Side-chain swaps in a nanobody designed against a YozE SAM-like protein

The target is a YozE SAM-like domain-containing protein from Pseudomonadota.

Target sequence, possibly a single domain of the protein: MSFTELPHAQQAGILCNDAQFQRFAAERSGFPDGQFSATAAAEYLRSWCRIDSRRQLDTEAEARRRFAVLRTEFDAWTGRIPAQ

Starting nanobody, numbered sequentially rather than by an antibody scheme: EVQLLESGGGEVQPGGSLRLSCAASGFTVSDYPMSWYRQAPGKQREWVSTISRDGTTYYAESVKGRFTISRDNAKNTLYLQMSSLRAEDTAVYYCAAGDLSSRDPWLGFYWGQGTLVTVKP

The two are predicted to dock like this:
Amino acid sequence: MSFTELPHAQQAGILCNDAQFQRFAAERSGFPDGQFSATAAAEYLRSWCRIDSRRQLDTEAEARRRFAVLRTEFDAWTGRIPAQ
Amino acid sequence: EVQLLESGGGEVQPGGSLRLSCAASGFTVSDYPMSWYRQAPGKQREWVSTISRDGTTYYAESVKGRFTISRDNAKNTLYLQMSSLRAEDTAVYYCAAGDLSSRDPWLGFYWGQGTLVTVKP
């Protein structure tokens, strides 16, 4: 099963533990030379998606739409283009 | 001009309490999400707590039940009441303002200078 086929809440959890995503989140939060922990990356993701819990990505379409934009921007930042 | 000025850090014994303050100028604290983060030397910066515009509060699991975020809109000040402090709470604590998901340069994203909390063994 590819990453994009996983439940969205699981995708978000994987991203928040990914070192590149943590750097991306820190950069977008005005901390470009620093390191974010998984909890800081998760707060960035929740704030971007306007949610309180990652489980809302599985139940709320607007949150999923915002999450999709975030994934695309992260992929552009890394130079990767995953199938969506 | 936007400024965030933290204060209230210091040395405390395990089980002790401290209240951190973050005096804001250049914006109204109730108009934006406000957060606390912390960073121990050589470690990643981690999220501690957020108070949303509507006053709803959120906490990292590691501090839930021990820390309370609040704000005083009349003083334009954010607070973090810390109790039952532990050695692992030792860190520089940072106040942060703005929507962390926002890429809007108008709102900006701002950090304070930090205040050191040391929980002695």

All structures and outcomes here are computed predictions, and none comes from an experiment.

The first mutant carries D99P in the binder's CDR3 loop, and its predicted affinity falls sharply. D99 only grazes target S47, yet with proline the binder cannot be placed reliably on the target. So faint a contact does not explain the loss; proline may restrict the loop's backbone unfavorably. The starting design remains the reference, the best design so far, against which each mutant is compared.

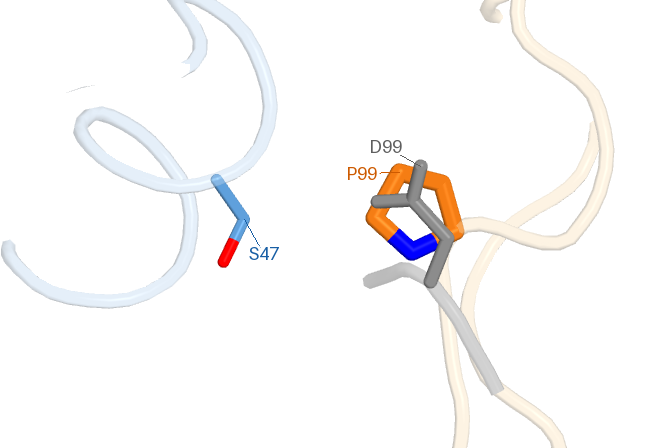
D99P is shown beside target S47, with the old side chain gray, the new one orange and the target blue. In every panel, a dashed line is a polar contact in that particular model; a bond that most other predictions lack is treated as absent in the text.

With S35T in CDR1, the binder comes out far behind in the prediction. Serine and threonine both make only marginal contact with target E43, but the mutant sits differently on the target. One possible reading is that the site has little room for threonine's extra methyl group. S35 stays.

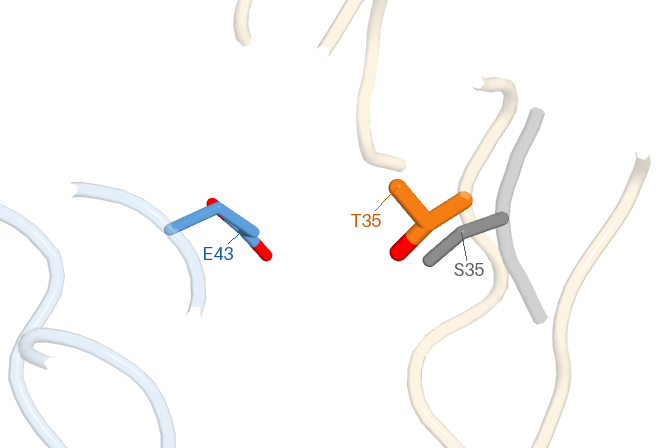
S35T is shown with target E43.

Combining Y58D in CDR2 with S101T in CDR3 probably lowers predicted affinity. Y58 hydrogen-bonds to target D52 and rests against it, whereas D58 hardly reaches it and brings a like charge nearby. Position 101 has no stable target contact in either form. Charge repulsion is plausible, but the two swaps are not separated, and neither is kept.

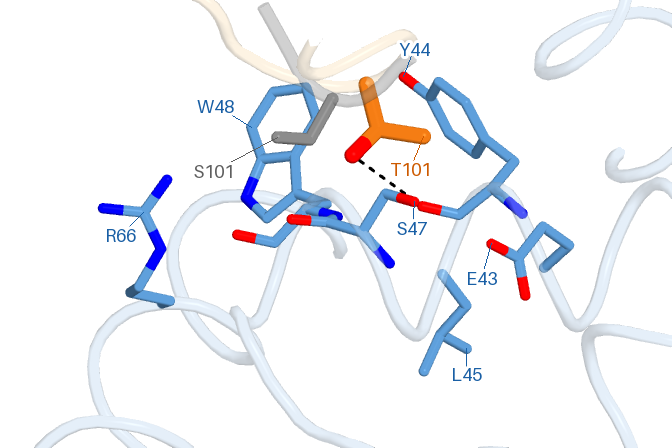
S101T is shown with target E43, Y44, L45, S47, W48 and R66.

The CDR3 swap L100F leaves predicted affinity about the same. Neither leucine nor phenylalanine engages the target consistently, so an aromatic ring alone appears to add nothing here. The reference is unchanged.

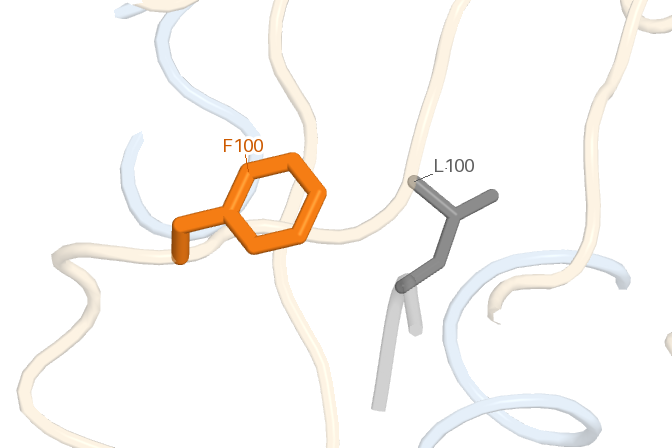
L100F is shown with the old binder laid onto the new pose and no target residue near enough to draw.

A mutant pairing L100Y with P105N, both in CDR3, comes out ahead in the prediction. Where leucine had no lasting contact, Y100 hydrogen-bonds to target S29 and lies against S29, Y44, S47 and W48. This helical patch mixes aromatic and hydroxyl groups, as tyrosine itself does. Position 105 makes no steady contact before or after, although removing a proline could free the loop, so the gain belongs to the pair. This mutant becomes the reference.

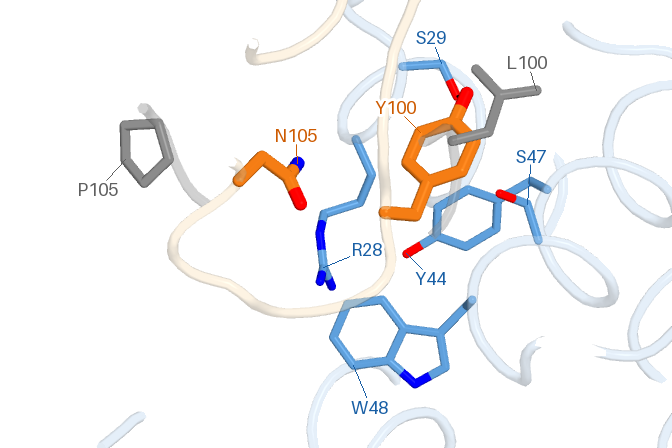
L100Y and P105N are shown with target R28, S29, Y44, S47 and W48, with the old binder laid onto the new pose.

When Y100F is made in this reference, predicted affinity decreases. F100 still lies against target S29, Y44, S47 and W48, but cannot form the hydrogen bond to S29. Because the swap removes only a hydroxyl, that bond seems to matter in this arrangement of the loop. Y100 is retained.

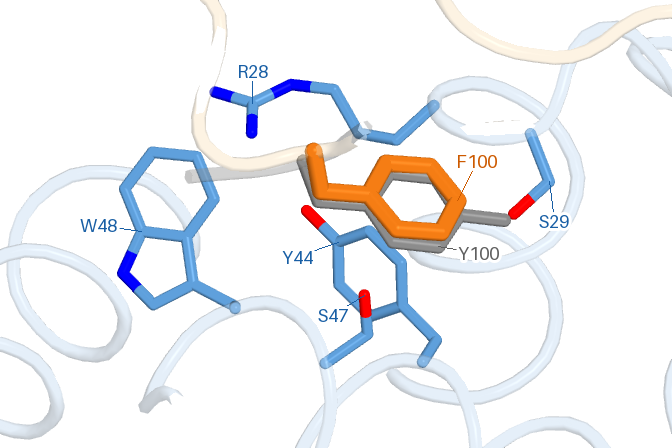
Y100F is shown with target R28, S29, Y44, S47 and W48.

The CDR1 swap P33R is predicted to be advantageous. Proline has no stable contact with the target, while R33 forms salt bridges with target E43 and D52, packs against S47 and hydrogen-bonds to the backbone of I51. Its long, positively charged side chain suits these acidic residues, apparently enough to outweigh the like charge of nearby target R46.

The surrounding contacts also change. Binder S35 gains a hydrogen bond to target E43, and binder Y37 and T50 now pack against that same glutamate. In exchange, the hydrogen bonds from binder Q44 to target Q22 and from binder Y100 to target S29 disappear, as does the contact of binder W111 with target F31. R33 is carried forward.

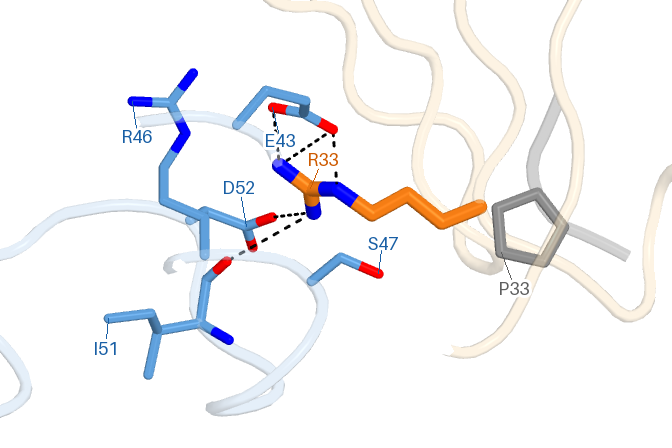
P33R is shown with target E43, R46, S47, I51 and D52.

Y100F is then repeated with R33 in place, and the mutant comes out about level in the prediction. Tyrosine and phenylalanine now both simply rest on target S47. With the bond to target S29 already gone, the hydroxyl presumably has little left to contribute, which illustrates how a swap's effect depends on the rest of the design. The reference keeps Y100.

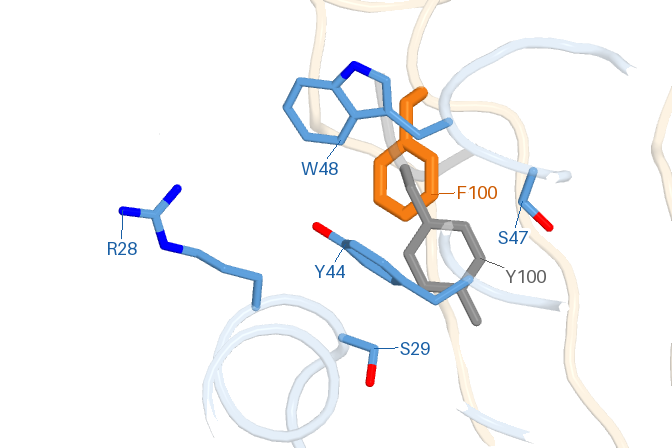
Y100F in the R33 background is shown with target R28, S29, Y44, S47 and W48.

With G98T near the start of CDR3, predicted affinity rises. Glycine only brushes target S47, whereas threonine packs against it. Further along the loop, binder D104 gains a salt bridge to target R65, and binder L107 settles against target Y44 and S47. Replacing flexible glycine with a branched side chain may both fill a small gap and steady the loop along the target's helices. T98 joins the reference.

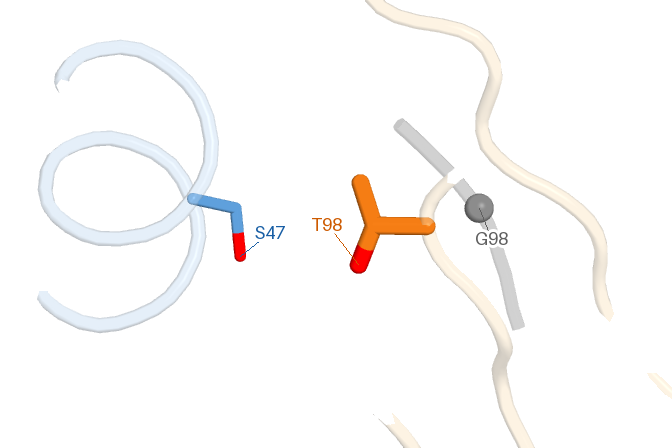
G98T is shown with target S47.

The CDR3 swap N105D is predicted to be tolerated, with no clear gain. In the current reference N105 lies against target E73, while D105 only skims W48 and E73. An aspartate might be expected to keep away from a glutamate, but the weakened contact seems to count for little. N105 stays.

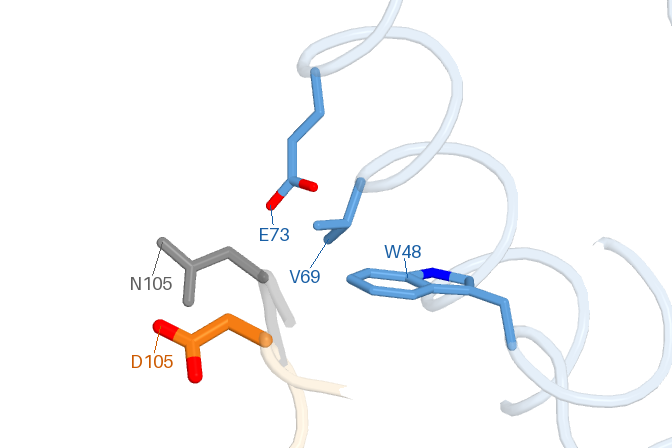
N105D is shown with target W48, V69 and E73.

Predicted affinity holds about steady with R103Q, also in CDR3. R103 formed a salt bridge with target E73 in the starting design, but by now it has only a glancing contact with target R66, as does glutamine. Its charge appears dispensable in this arrangement, and the swap is not adopted.

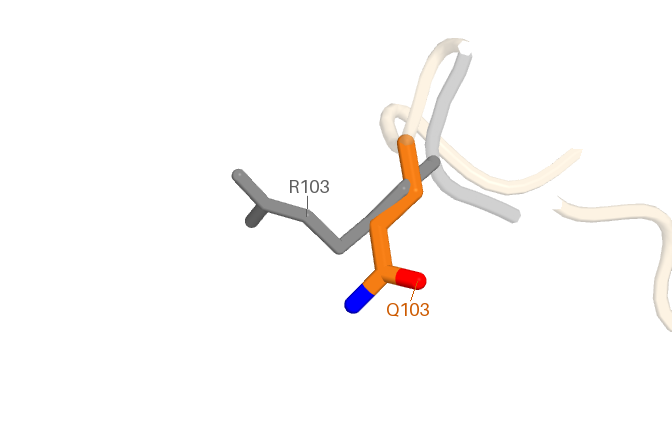
R103Q is shown with no target residue close enough to draw.

The T98S mutant is about as likely to bind as the reference, by the model. Serine replaces threonine's packing on target S47 with a hydrogen bond. Binder R33 and N105 gain hydrogen bonds to target S47 and E73, respectively, and binder W106 meets target R28. Meanwhile, the bonds from the backbone of binder Y100 to target R50 and from binder W111 to target S29 are lost. These changes seem to balance, suggesting that either small hydroxyl side chain serves. T98 is kept.

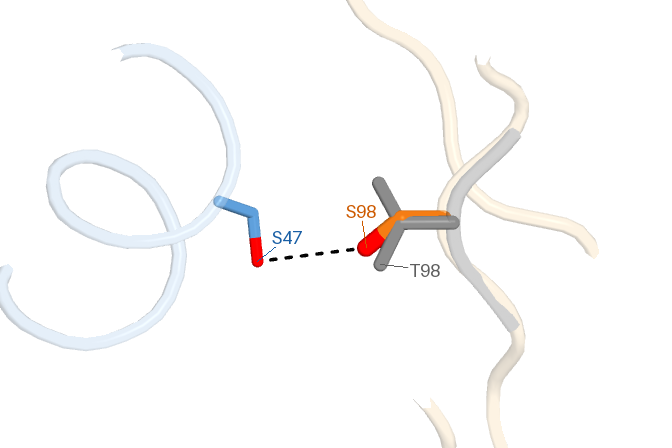
T98S is shown with target S47.

In CDR1, R33V is predicted to be severely damaging. Valine is short and uncharged, and keeps none of arginine's contacts with target E43, S47, I51 and D52. Binder S35 loses its hydrogen bond to target E43, and binder Y37 and T50 stop packing against it. The bond from binder Q44 to target Q22 returns but evidently does not compensate. R33, which appears to support a whole network around the glutamate, remains.

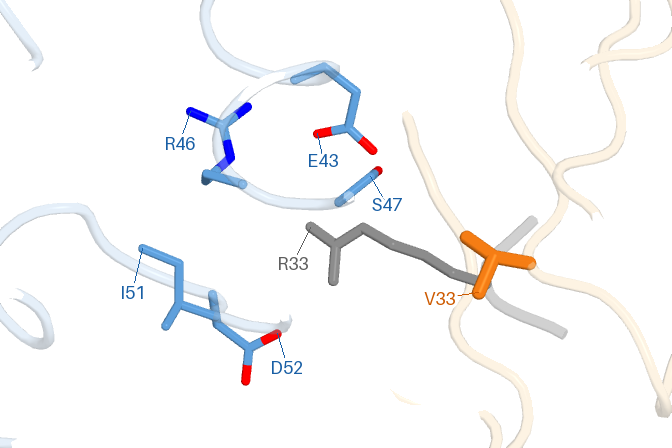
R33V is shown with target E43, R46, S47, I51 and D52.

The double mutant R33D with Y100D comes out far behind in the prediction. In the reference, R33 pairs with target E43 and D52, and Y100 leans on target R50 and bonds to it through the backbone. The mutant has no reliably modelled placement, so its contacts cannot be read. Repulsion between D33 and the target's acidic residues is a reasonable inference, but the share due to Y100D is unknown. Both swaps are discarded.

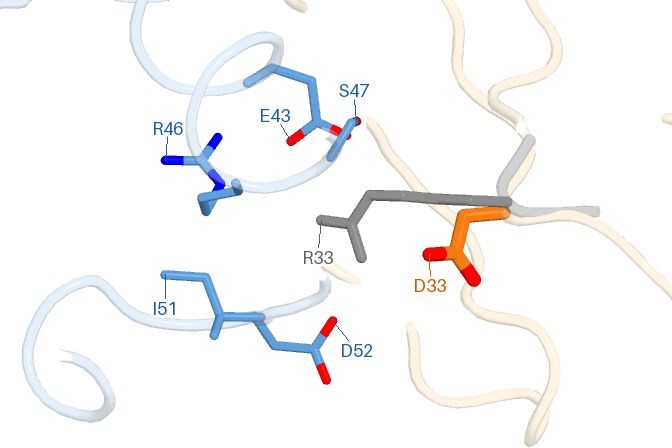
R33D is shown with target E43, R46, S47, I51 and D52, with the mutant laid onto the earlier design's pose.

The CDR2 swap Y58N makes little difference to predicted affinity. Asparagine gives up tyrosine's hydrogen bond and packing with target D52, leaving only a faint contact. Binder R33 adds packing with target R46 and a hydrogen bond to S47, while binder D54 comes near the like-charged target D52. Binder T98 no longer packs against target S47, and binder W111 loses a hydrogen bond to target S29. The tyrosine thus looks replaceable, which hints that the probable setback with Y58D and S101T arose from the added charge or the second swap. Y58 stays in the reference.

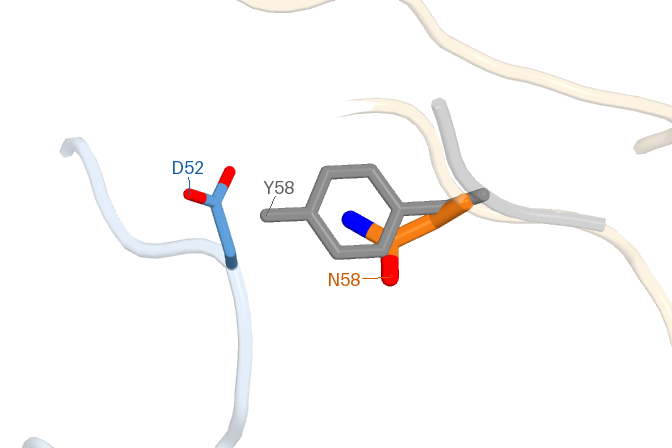
Y58N is shown with target D52.

Restoring the original CDR3 leucine with Y100L is predicted to be neutral. L100 keeps both the backbone hydrogen bond and the packing with target R50, and also reaches S47. Binder R33 trades its bond to the backbone of target I51 for one to S47, and binder W111 loses a bond to target S29. A backbone bond needs no particular side chain, which may explain why tyrosine is now optional. The reference is unchanged.

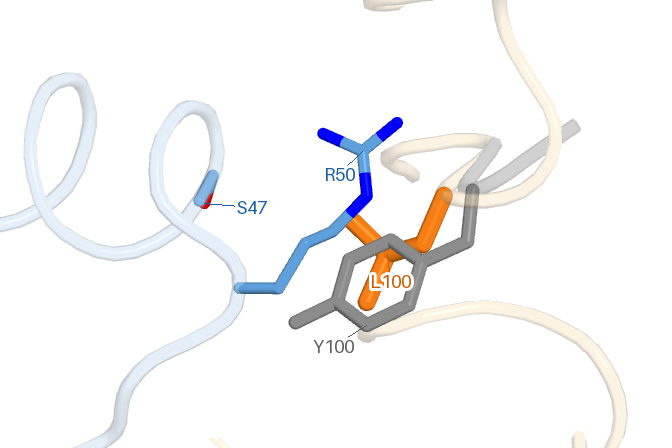
Y100L is shown with target S47 and R50.

With R33L in CDR1, predicted affinity falls steeply. Leucine finds no stable contact in place of arginine's salt bridges, and the binder shifts on the target. Target E43 again loses its hydrogen bond with binder S35 and its packing with binder Y37 and T50. Together with R33V, this suggests that hydrophobic bulk cannot replace arginine's charge and reach. The swap is rejected.

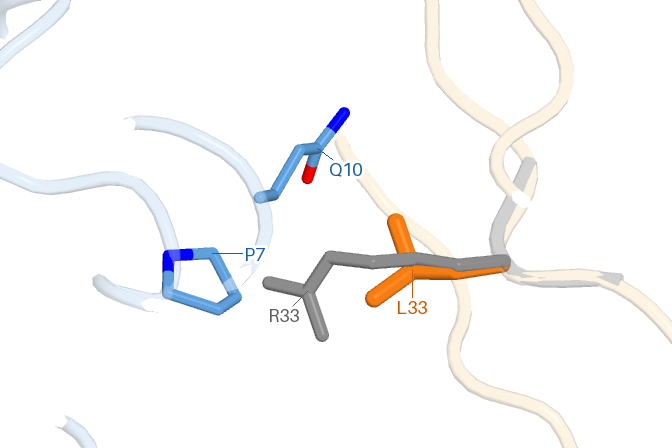
R33L is shown with target P7 and Q10, with the old binder laid onto the new pose.

The best design overall carries P33R, G98T, L100Y and P105N. It comes out far ahead of the starting nanobody in the prediction, and its interface is modelled with confidence.

Final sequence: EVQLLESGGGEVQPGGSLRLSCAASGFTVSDYRMSWYRQAPGKQREWVSTISRDGTTYYAESVKGRFTISRDNAKNTLYLQMSSLRAEDTAVYYCAATDYSSRDNWLGFYWGQGTLVTVKP

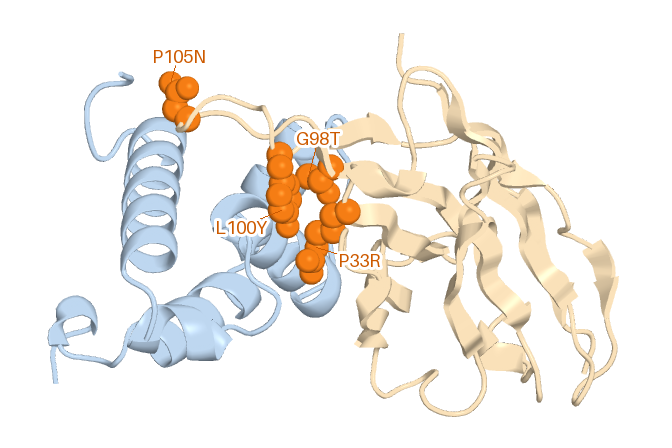
The whole final complex is shown with the target pale blue, the binder pale orange and the side chains that differ from the start as orange spheres.

Above all, the predictions favor a long, positively charged side chain at binder position 33, where arginine bridges target E43 and D52. Binder S35, Y37, W47 and T50 complete the cluster around E43 with small hydroxyl groups and aromatic rings. In the framework, binder Q44 and R45 lie along target Q35 to S37, and binder W111 covers target S29 and F36. No framework residue was swapped, so their importance is inferred from contacts alone.

In CDR3, the predictions favor a small hydroxyl side chain, threonine or serine, at position 98 beside target S47. With threonine there, binder D104 pairs with target R65 and R66, and the hydrophobic binder residues L107 and F109 cover the patch around target Y44. Tyrosine at binder position 100 appears preferable only while its hydroxyl reaches target S29. Later references tolerate phenylalanine or leucine there, as well as Y58N, R103Q and N105D.

The predictions disfavor valine or leucine at binder position 33, proline at 99 and even the conservative threonine at 35, the last two tested only in the starting design. Acidic side chains facing target E43 and D52 also look best avoided, although that evidence comes only from double mutants.